# Substitutions in a minibinder against Rhizopus delemar cyp15

## The starting design

The starting design was a helical minibinder of 75 residues, set against the cyclophilin-type domain of the peptidyl-prolyl cis-trans isomerase cyp15 from Rhizopus delemar.

Target: LGTSAIIRTTSGDIHMRLFPDAAPKAVENFTTHAKNGYYDNLIFHRVIKGFMIQTGCPFGDGTGGESIWGDDFEDEFSREFRHDRPYTVSMANAGPNTNGSQFFITVAPTTWLDNKHSVFGRVTAGMDVVHSIESAKVDKTNKPLDDIKIINIDI

Starting binder: MTEYERLREQAEKLIEEAMAEGEVTLELIKNADYEELNEIIEAFIDKMEDEGFPEKIIQKLAMVIYELLLEMKEQ

Structure prediction before any mutation:
Amino acid sequence: LGTSAIIRTTSGDIHMRLFPDAAPKAVENFTTHAKNGYYDNLIFHRVIKGFMIQTGCPFGDGTGGESIWGDDFEDEFSREFRHDRPYTVSMANAGPNTNGSQFFITVAPTTWLDNKHSVFGRVTAGMDVVHSIESAKVDKTNKPLDDIKIINIDI
Amino acid sequence: MTEYERLREQAEKLIEEAMAEGEVTLELIKNADYEELNEIIEAFIDKMEDEGFPEKIIQKLAMVIYELLLEMKEQ
């Protein structure tokens, strides 16, 4: 399993460290999808200033995304890696054990998400890119008015 | 009506009810730091749990409630 990734976006590059010991399935899912081009050209479809930026939906509306195994997979909670700081990378879900392909990057501490979302990484460079995306103008559903895309993800 | 629109209307009602009952105020929200915002959202989560909301629904509503708190803070 890889321990780092670069998300190359139309707003710039975001560098991150991955936590394969704490969240082995989430990391394998993310890195395998990245290598297979699953995330290529997907948008940041949900951006909430002061909270997080979210991506990884093949439909661009938050309703989609499959794991590399075709089924939802279990949560992986860590006592060590919490939503206790900005730039935390964590899995989106629709309730317990419903991880697919969507993930988000926080811009503030959001500890109320602990033990509900699997933390699998942390941004190590490109925080200015994260904030550029965070500052995008959005519609009523928090979707950026001008698409911001993942070009690809280097593992 | 989309699921997001339904969740947002329900979240608005929950916040309005809490404000009407004196459990939270606009002034508290506007002046809250991140720790206080986390305490406020945890109180909503606890209330939804006590009222028997399914966990999946609580998670979805909590996200939208938090979004609304941030909007109210910026007004």

Binder helices 3 and 4 formed the interface. Their residues I41, E42, A62 and Y66 gathered around target W112, while M63 reached in among target F51, W112, L113 and H117. Binder Q59 lay against target G95 and K116, and E67 hydrogen-bonded to target N142.

All structures were computed, and each change in binding reflects a prediction model's rating of the interface, not a measurement.

## Trial 1: A62P

A62P was predicted to bind much more weakly than the starting design, which remained the reference. Proline touched target W112 just as alanine had, so the contacts explained little. Lacking a backbone amide hydrogen, it may have strained helix 4.

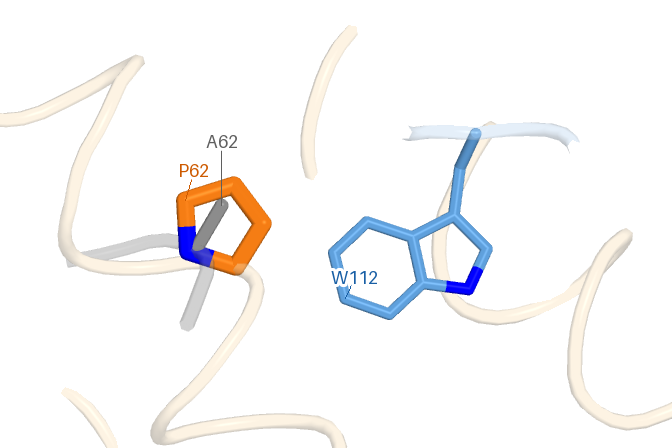
A62P beside target W112, with the old side chain gray, the new one orange and the target blue. The close-ups each come from a single predicted structure, whose polar contacts are dashed; only those that persist from model to model count as bonds in the text.

## Trial 2: M63F

M63F improved predicted binding and became the reference. From helix 4, phenylalanine kept methionine's contacts with target F51, W112, L113 and H117 and also reached R46 and F104. The broad, rigid ring probably filled this largely hydrophobic pocket better.

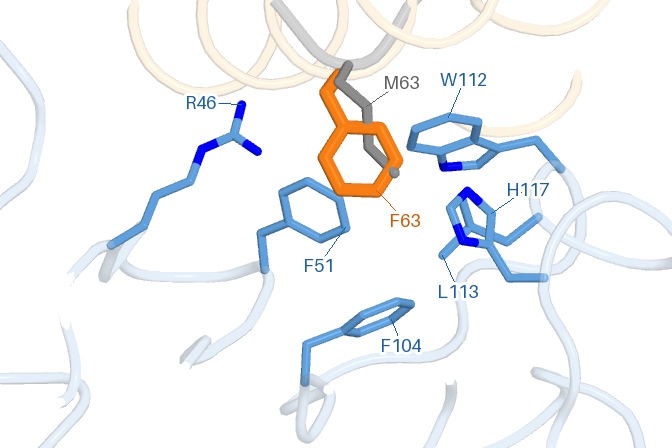
M63F among target R46, F51, F104, W112, L113 and H117.

## Trial 3: I41M

The modelled interface improved with I41M, which was carried forward alongside M63F. Both side chains rested on target W112 from helix 3, but binder I45 now met W112 too, and binder Y66 reached target T110. Flexible, unbranched methionine may have let its neighbours settle closer.

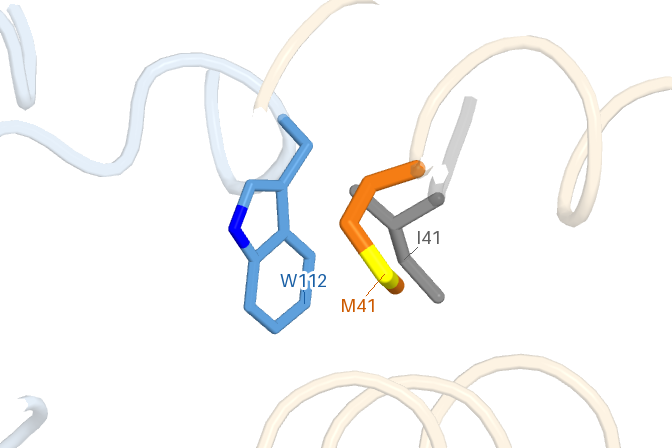
I41M beside target W112.

## Trial 4: N38I

N38I sharply reduced predicted binding. In the reference, this helix 3 asparagine lay against target T110 and W112 and hydrogen-bonded to T111. Isoleucine, whose side chain cannot make that bond, touched only target P109, suggesting a site suited to a compact polar group.

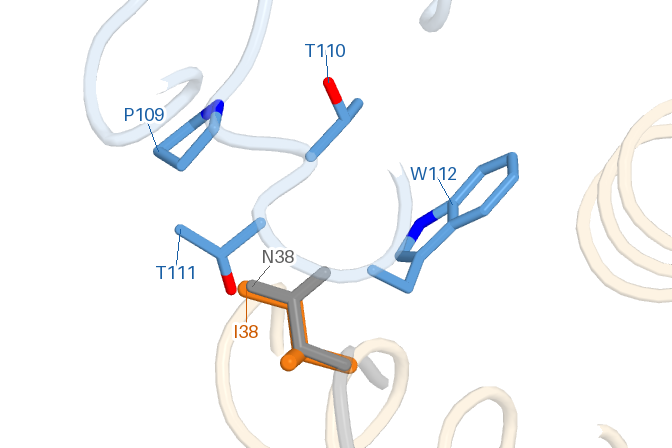
N38I near target P109, T110, T111 and W112.

## Trial 5: Y4I/E5Q/A62G/L70F

The Y4I/E5Q/A62G/L70F variant was predicted to bind more weakly. On helix 1, I4 still touched target T141, but Q5 lost the salt bridge to target K140. On helix 4, G62 scarcely reached target W112, while F70 kept target G50 and added K49. The lost charge or glycine's flexibility could have been responsible, but neither was tested alone.

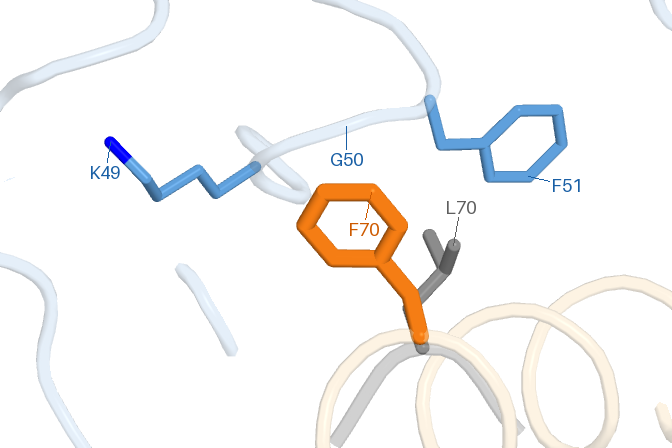
L70F near target K49, G50 and F51.

## Trial 6: E55M

Predicted binding was essentially unchanged by E55M, and the reference stayed. Methionine kept this helix 4 position against target P96, but the salt bridges from binder E55 and E49 to target K116 disappeared. Those charge pairs apparently contributed little, or a new hydrogen bond from binder Q59 to that lysine's backbone compensated.

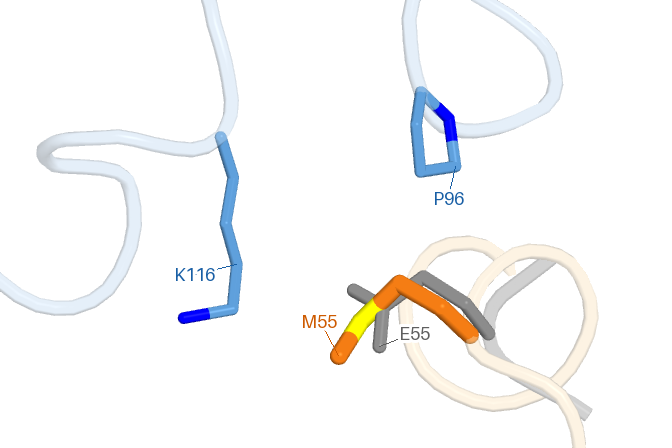
E55M beside target P96 and K116.

## Trial 7: M41E/E55W/K56L/E67T

With M41E/E55W/K56L/E67T, the modelled interface deteriorated severely. The binder could not be placed reliably, leaving its new contacts unknown. Previously, M41 had touched target W112, E55 and K56 had bordered the target's A94–P96 loop, and E67 had bonded to target N142. A charge beside the tryptophan was one plausible cause among several.

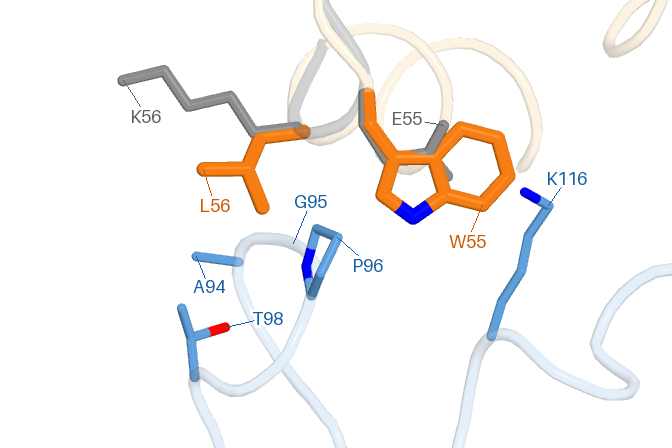
E55W and K56L laid onto the reference pose, near target A94, G95, P96, T98 and K116.

## Trial 8: N38F/I45V/E55M/L70A

Predicted binding fell steeply for N38F/I45V/E55M/L70A, and no dependable pose emerged. The substitutions replaced the hydrogen-bond partner of target T111 with a bulky ring and shortened side chains that had touched target W112 and G50. Because E55M alone was neutral, suspicion fell on the other three.

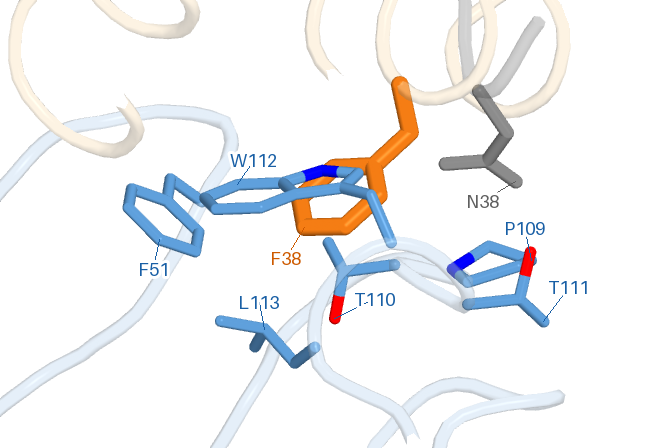
N38F overlaid on the reference pose, with target F51 and P109 through L113.

## Trial 9: Q59L

Q59L left predicted binding about the same and was not kept. Leucine lay against target G95 and K116 as glutamine had, suggesting that this helix 4 position did not need an amide.

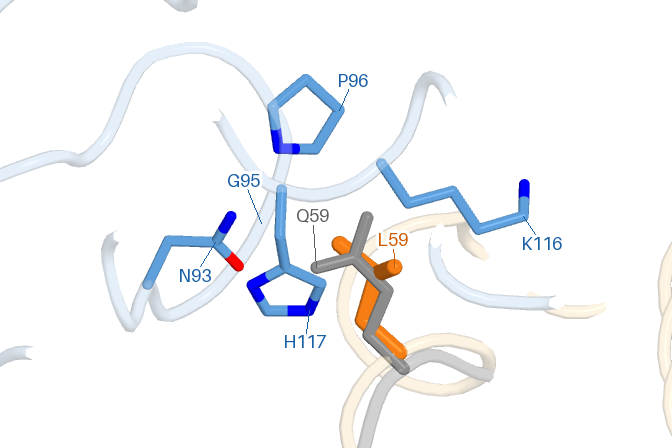
Q59L near target N93, G95, P96, K116 and H117.

## Trial 10: Y66S

Y66S was predicted to bind far more weakly. From helix 4, tyrosine had spanned target F51, T110 and W112, whereas serine reached only W112, albeit with a hydrogen bond. Salt bridges to target K140 and K116 also vanished elsewhere. A small polar group seemed a poor replacement for the ring's surface.

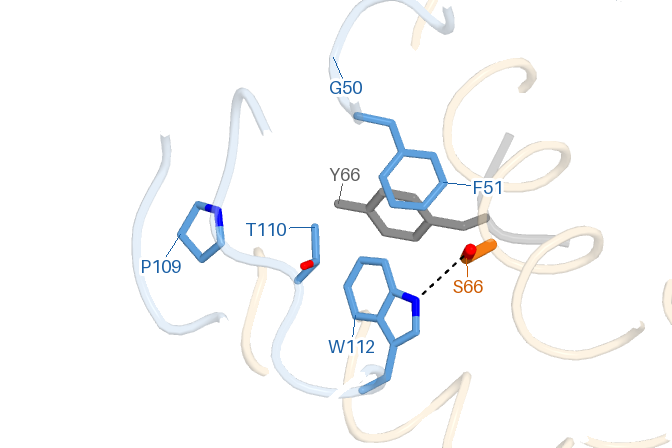
Y66S near target F51, T110 and W112.

## Trial 11: Q59S

The modelled interface rated about the same with Q59S, so glutamine stayed. Serine gave up packing against target G95 and K116 and hydrogen-bonded to N93 instead, apparently an even exchange.

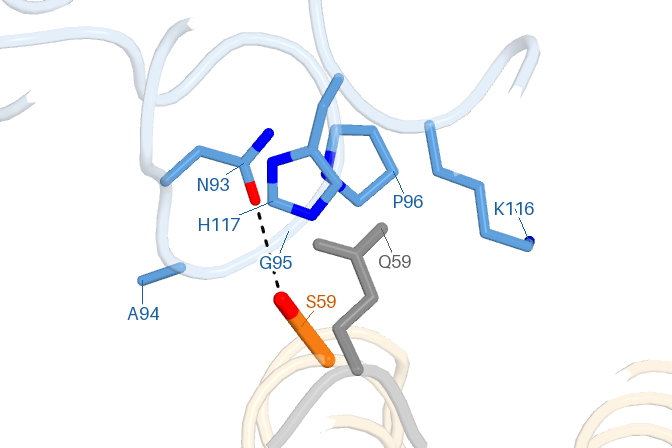
Q59S beside target N93 through P96, K116 and H117.

## Trial 12: Q59K

Q59K reduced predicted binding. Lysine kept contact with target G95 and formed hydrogen bonds to N93, H117 and the K116 backbone. However, binder I45, E55 and F63 lost their contacts with target W112, K116 and F104, respectively. Accommodating a positive charge near target K116 may have cost more than the new bonds returned.

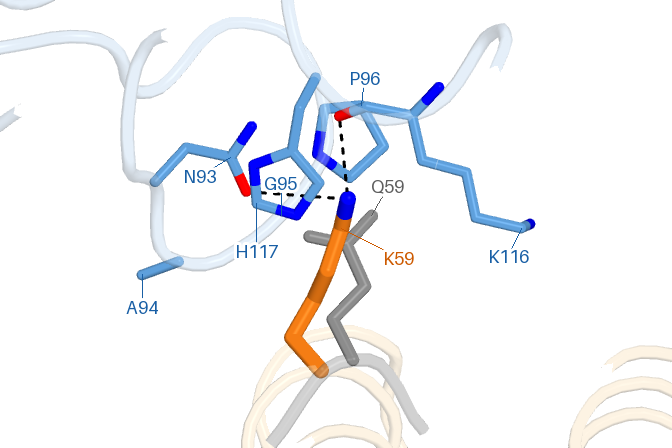
Q59K near target N93, G95, K116 and H117.

## Trial 13: Y4S/F63N/Y66F/E67S

Much weaker binding was predicted for Y4S/F63N/Y66F/E67S. Binder N63 only grazed the pocket that phenylalanine had filled, S4 lost target T141, and S67 lost the bond to target N142. Binder F66 retained tyrosine's contacts. The emptied pocket was the likeliest cause, although F63N was not isolated.

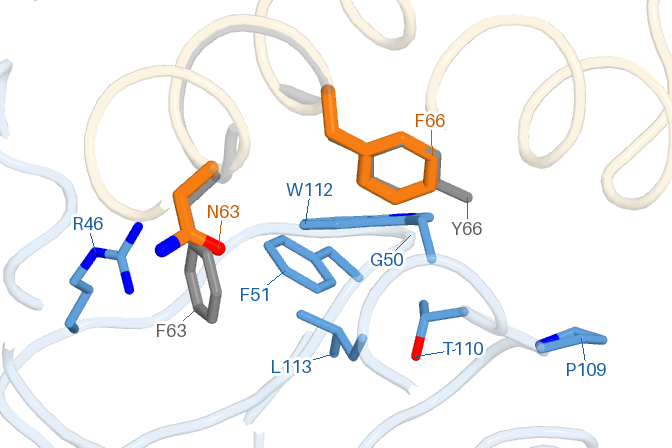
F63N and Y66F among target R46, F51, T110, W112 and L113.

## Trial 14: E42D/Q59Y/Y66F/E67A

E42D/Q59Y/Y66F/E67A was predicted to bind more tightly and became the reference. Binder Y59 kept target G95 and K116 and spread onto N93 and P96, while F66 preserved the old ring's contacts. Binder D42 hardly reached target W112, and A67 stayed against target I48 without the bond to N142. Elsewhere, binder Y4 and Y34 gained hydrogen bonds to the backbones of target K140 and G50, respectively. Wider loop coverage by Y59 may have helped, but the gain could be credited only to the set.

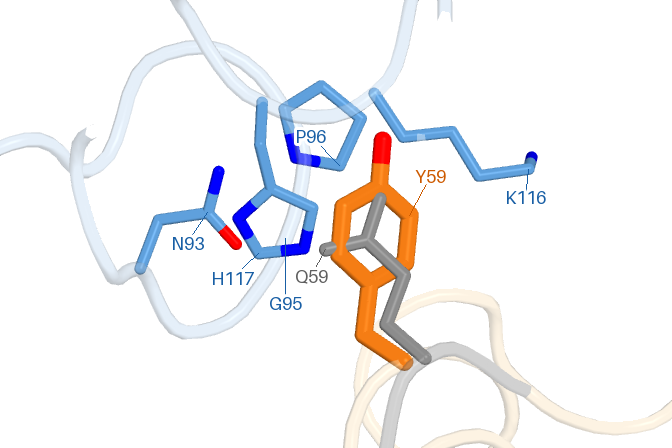
Q59Y beside target N93, G95, P96, K116 and H117.

## Trial 15: M41R

M41R greatly reduced predicted binding and left the binder's placement uncertain. Methionine had offered target W112 a nonpolar surface. Together with the earlier variant containing M41E, this suggested that charge of either sign fitted poorly there.

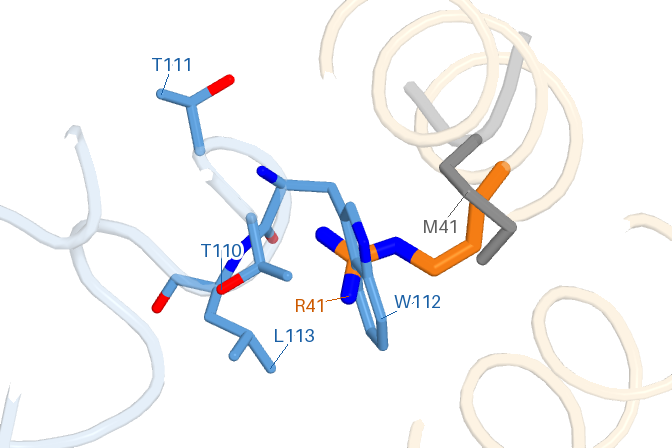
M41R laid onto the reference pose, beside target T110 through L113.

## Trial 16: N38Y

The modelled interface deteriorated sharply with N38Y, and no trustworthy pose was found. Asparagine had nestled against target T110, T111 and W112, hydrogen-bonding to T111 and the P109 backbone. Tyrosine was probably too large to reproduce that fit, in line with the isoleucine and phenylalanine variants.

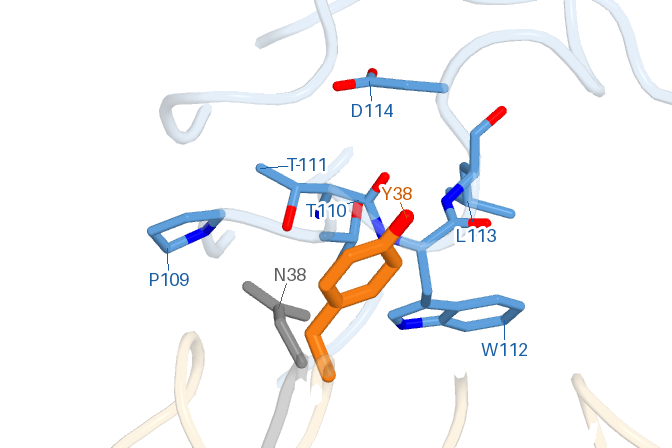
N38Y overlaid on the reference pose, near target P109 through D114.

## Trial 17: Y4D

Y4D made little difference to predicted binding and was not adopted. Aspartate still touched target T141 but lost tyrosine's packing and backbone hydrogen bond at target K140, which therefore appeared dispensable.

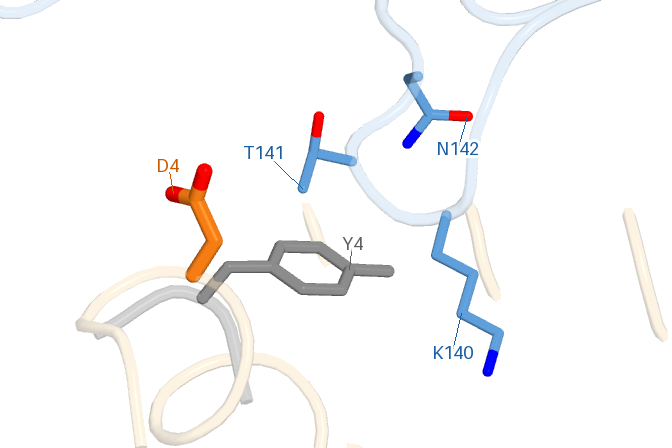
Y4D beside target K140, T141 and N142.

## Trial 18: Y34D

Predicted binding held roughly steady with Y34D, and the reference was retained. On helix 3, aspartate kept target P109 but lost A108 and the bond to the G50 backbone. New hydrogen bonds from binder N38 to target W112 and the T111 backbone may have offset those losses.

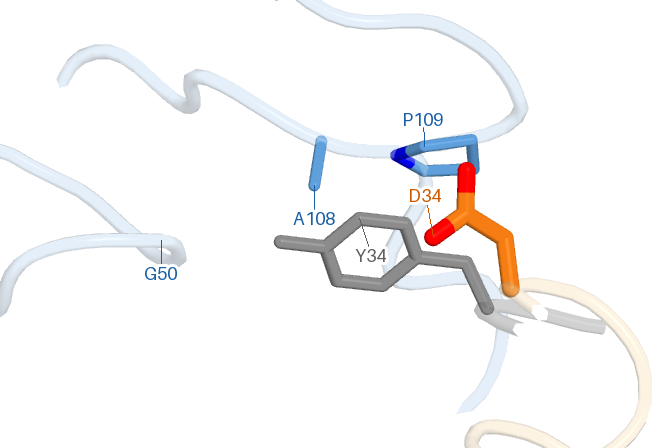
Y34D near target G50, A108 and P109.

## The final design: I41M/E42D/Q59Y/M63F/Y66F/E67A

The best design came from trial 14. Its interface was modelled with confidence, and it was predicted to bind far more tightly than the starting design.

Final binder: MTEYERLREQAEKLIEEAMAEGEVTLELIKNADYEELNEIMDAFIDKMEDEGFPEKIIYKLAFVIFALLLEMKEQ

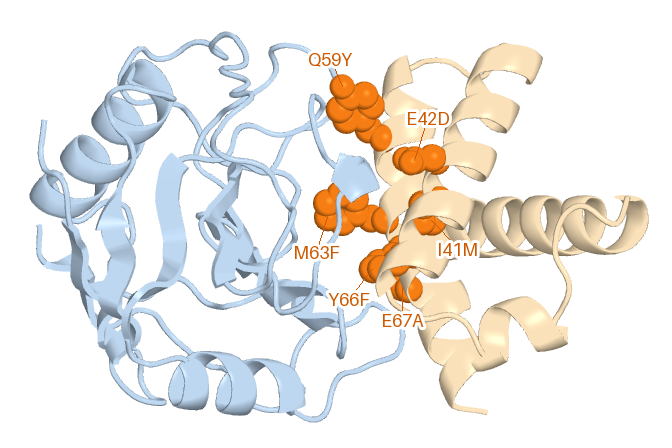
The final complex, with the target pale blue, the binder pale orange and the substituted side chains as orange spheres.

## What the target wants from a binder

The predictions favored nonpolar packing around target W112 and the pocket beside it. That meant phenylalanine at binder position 63 reaching target F51 and F104, methionine at 41, and an aromatic ring at 66, whose hydroxyl seemed optional. Next to this cluster, binder position 38 did best as a compact asparagine hydrogen-bonded to target T111.

Binder position 59 accepted varied neutral side chains, with tyrosine in the best combination, and positions 4, 34 and 55 each tolerated a substitution. The predictions argued against charge at 41, lysine at 59, larger or nonpolar residues at 38, proline at 62, and small polar residues in place of the rings at 63 and 66. Added hydrogen bonds did not rescue variants that lost packing in this central cluster.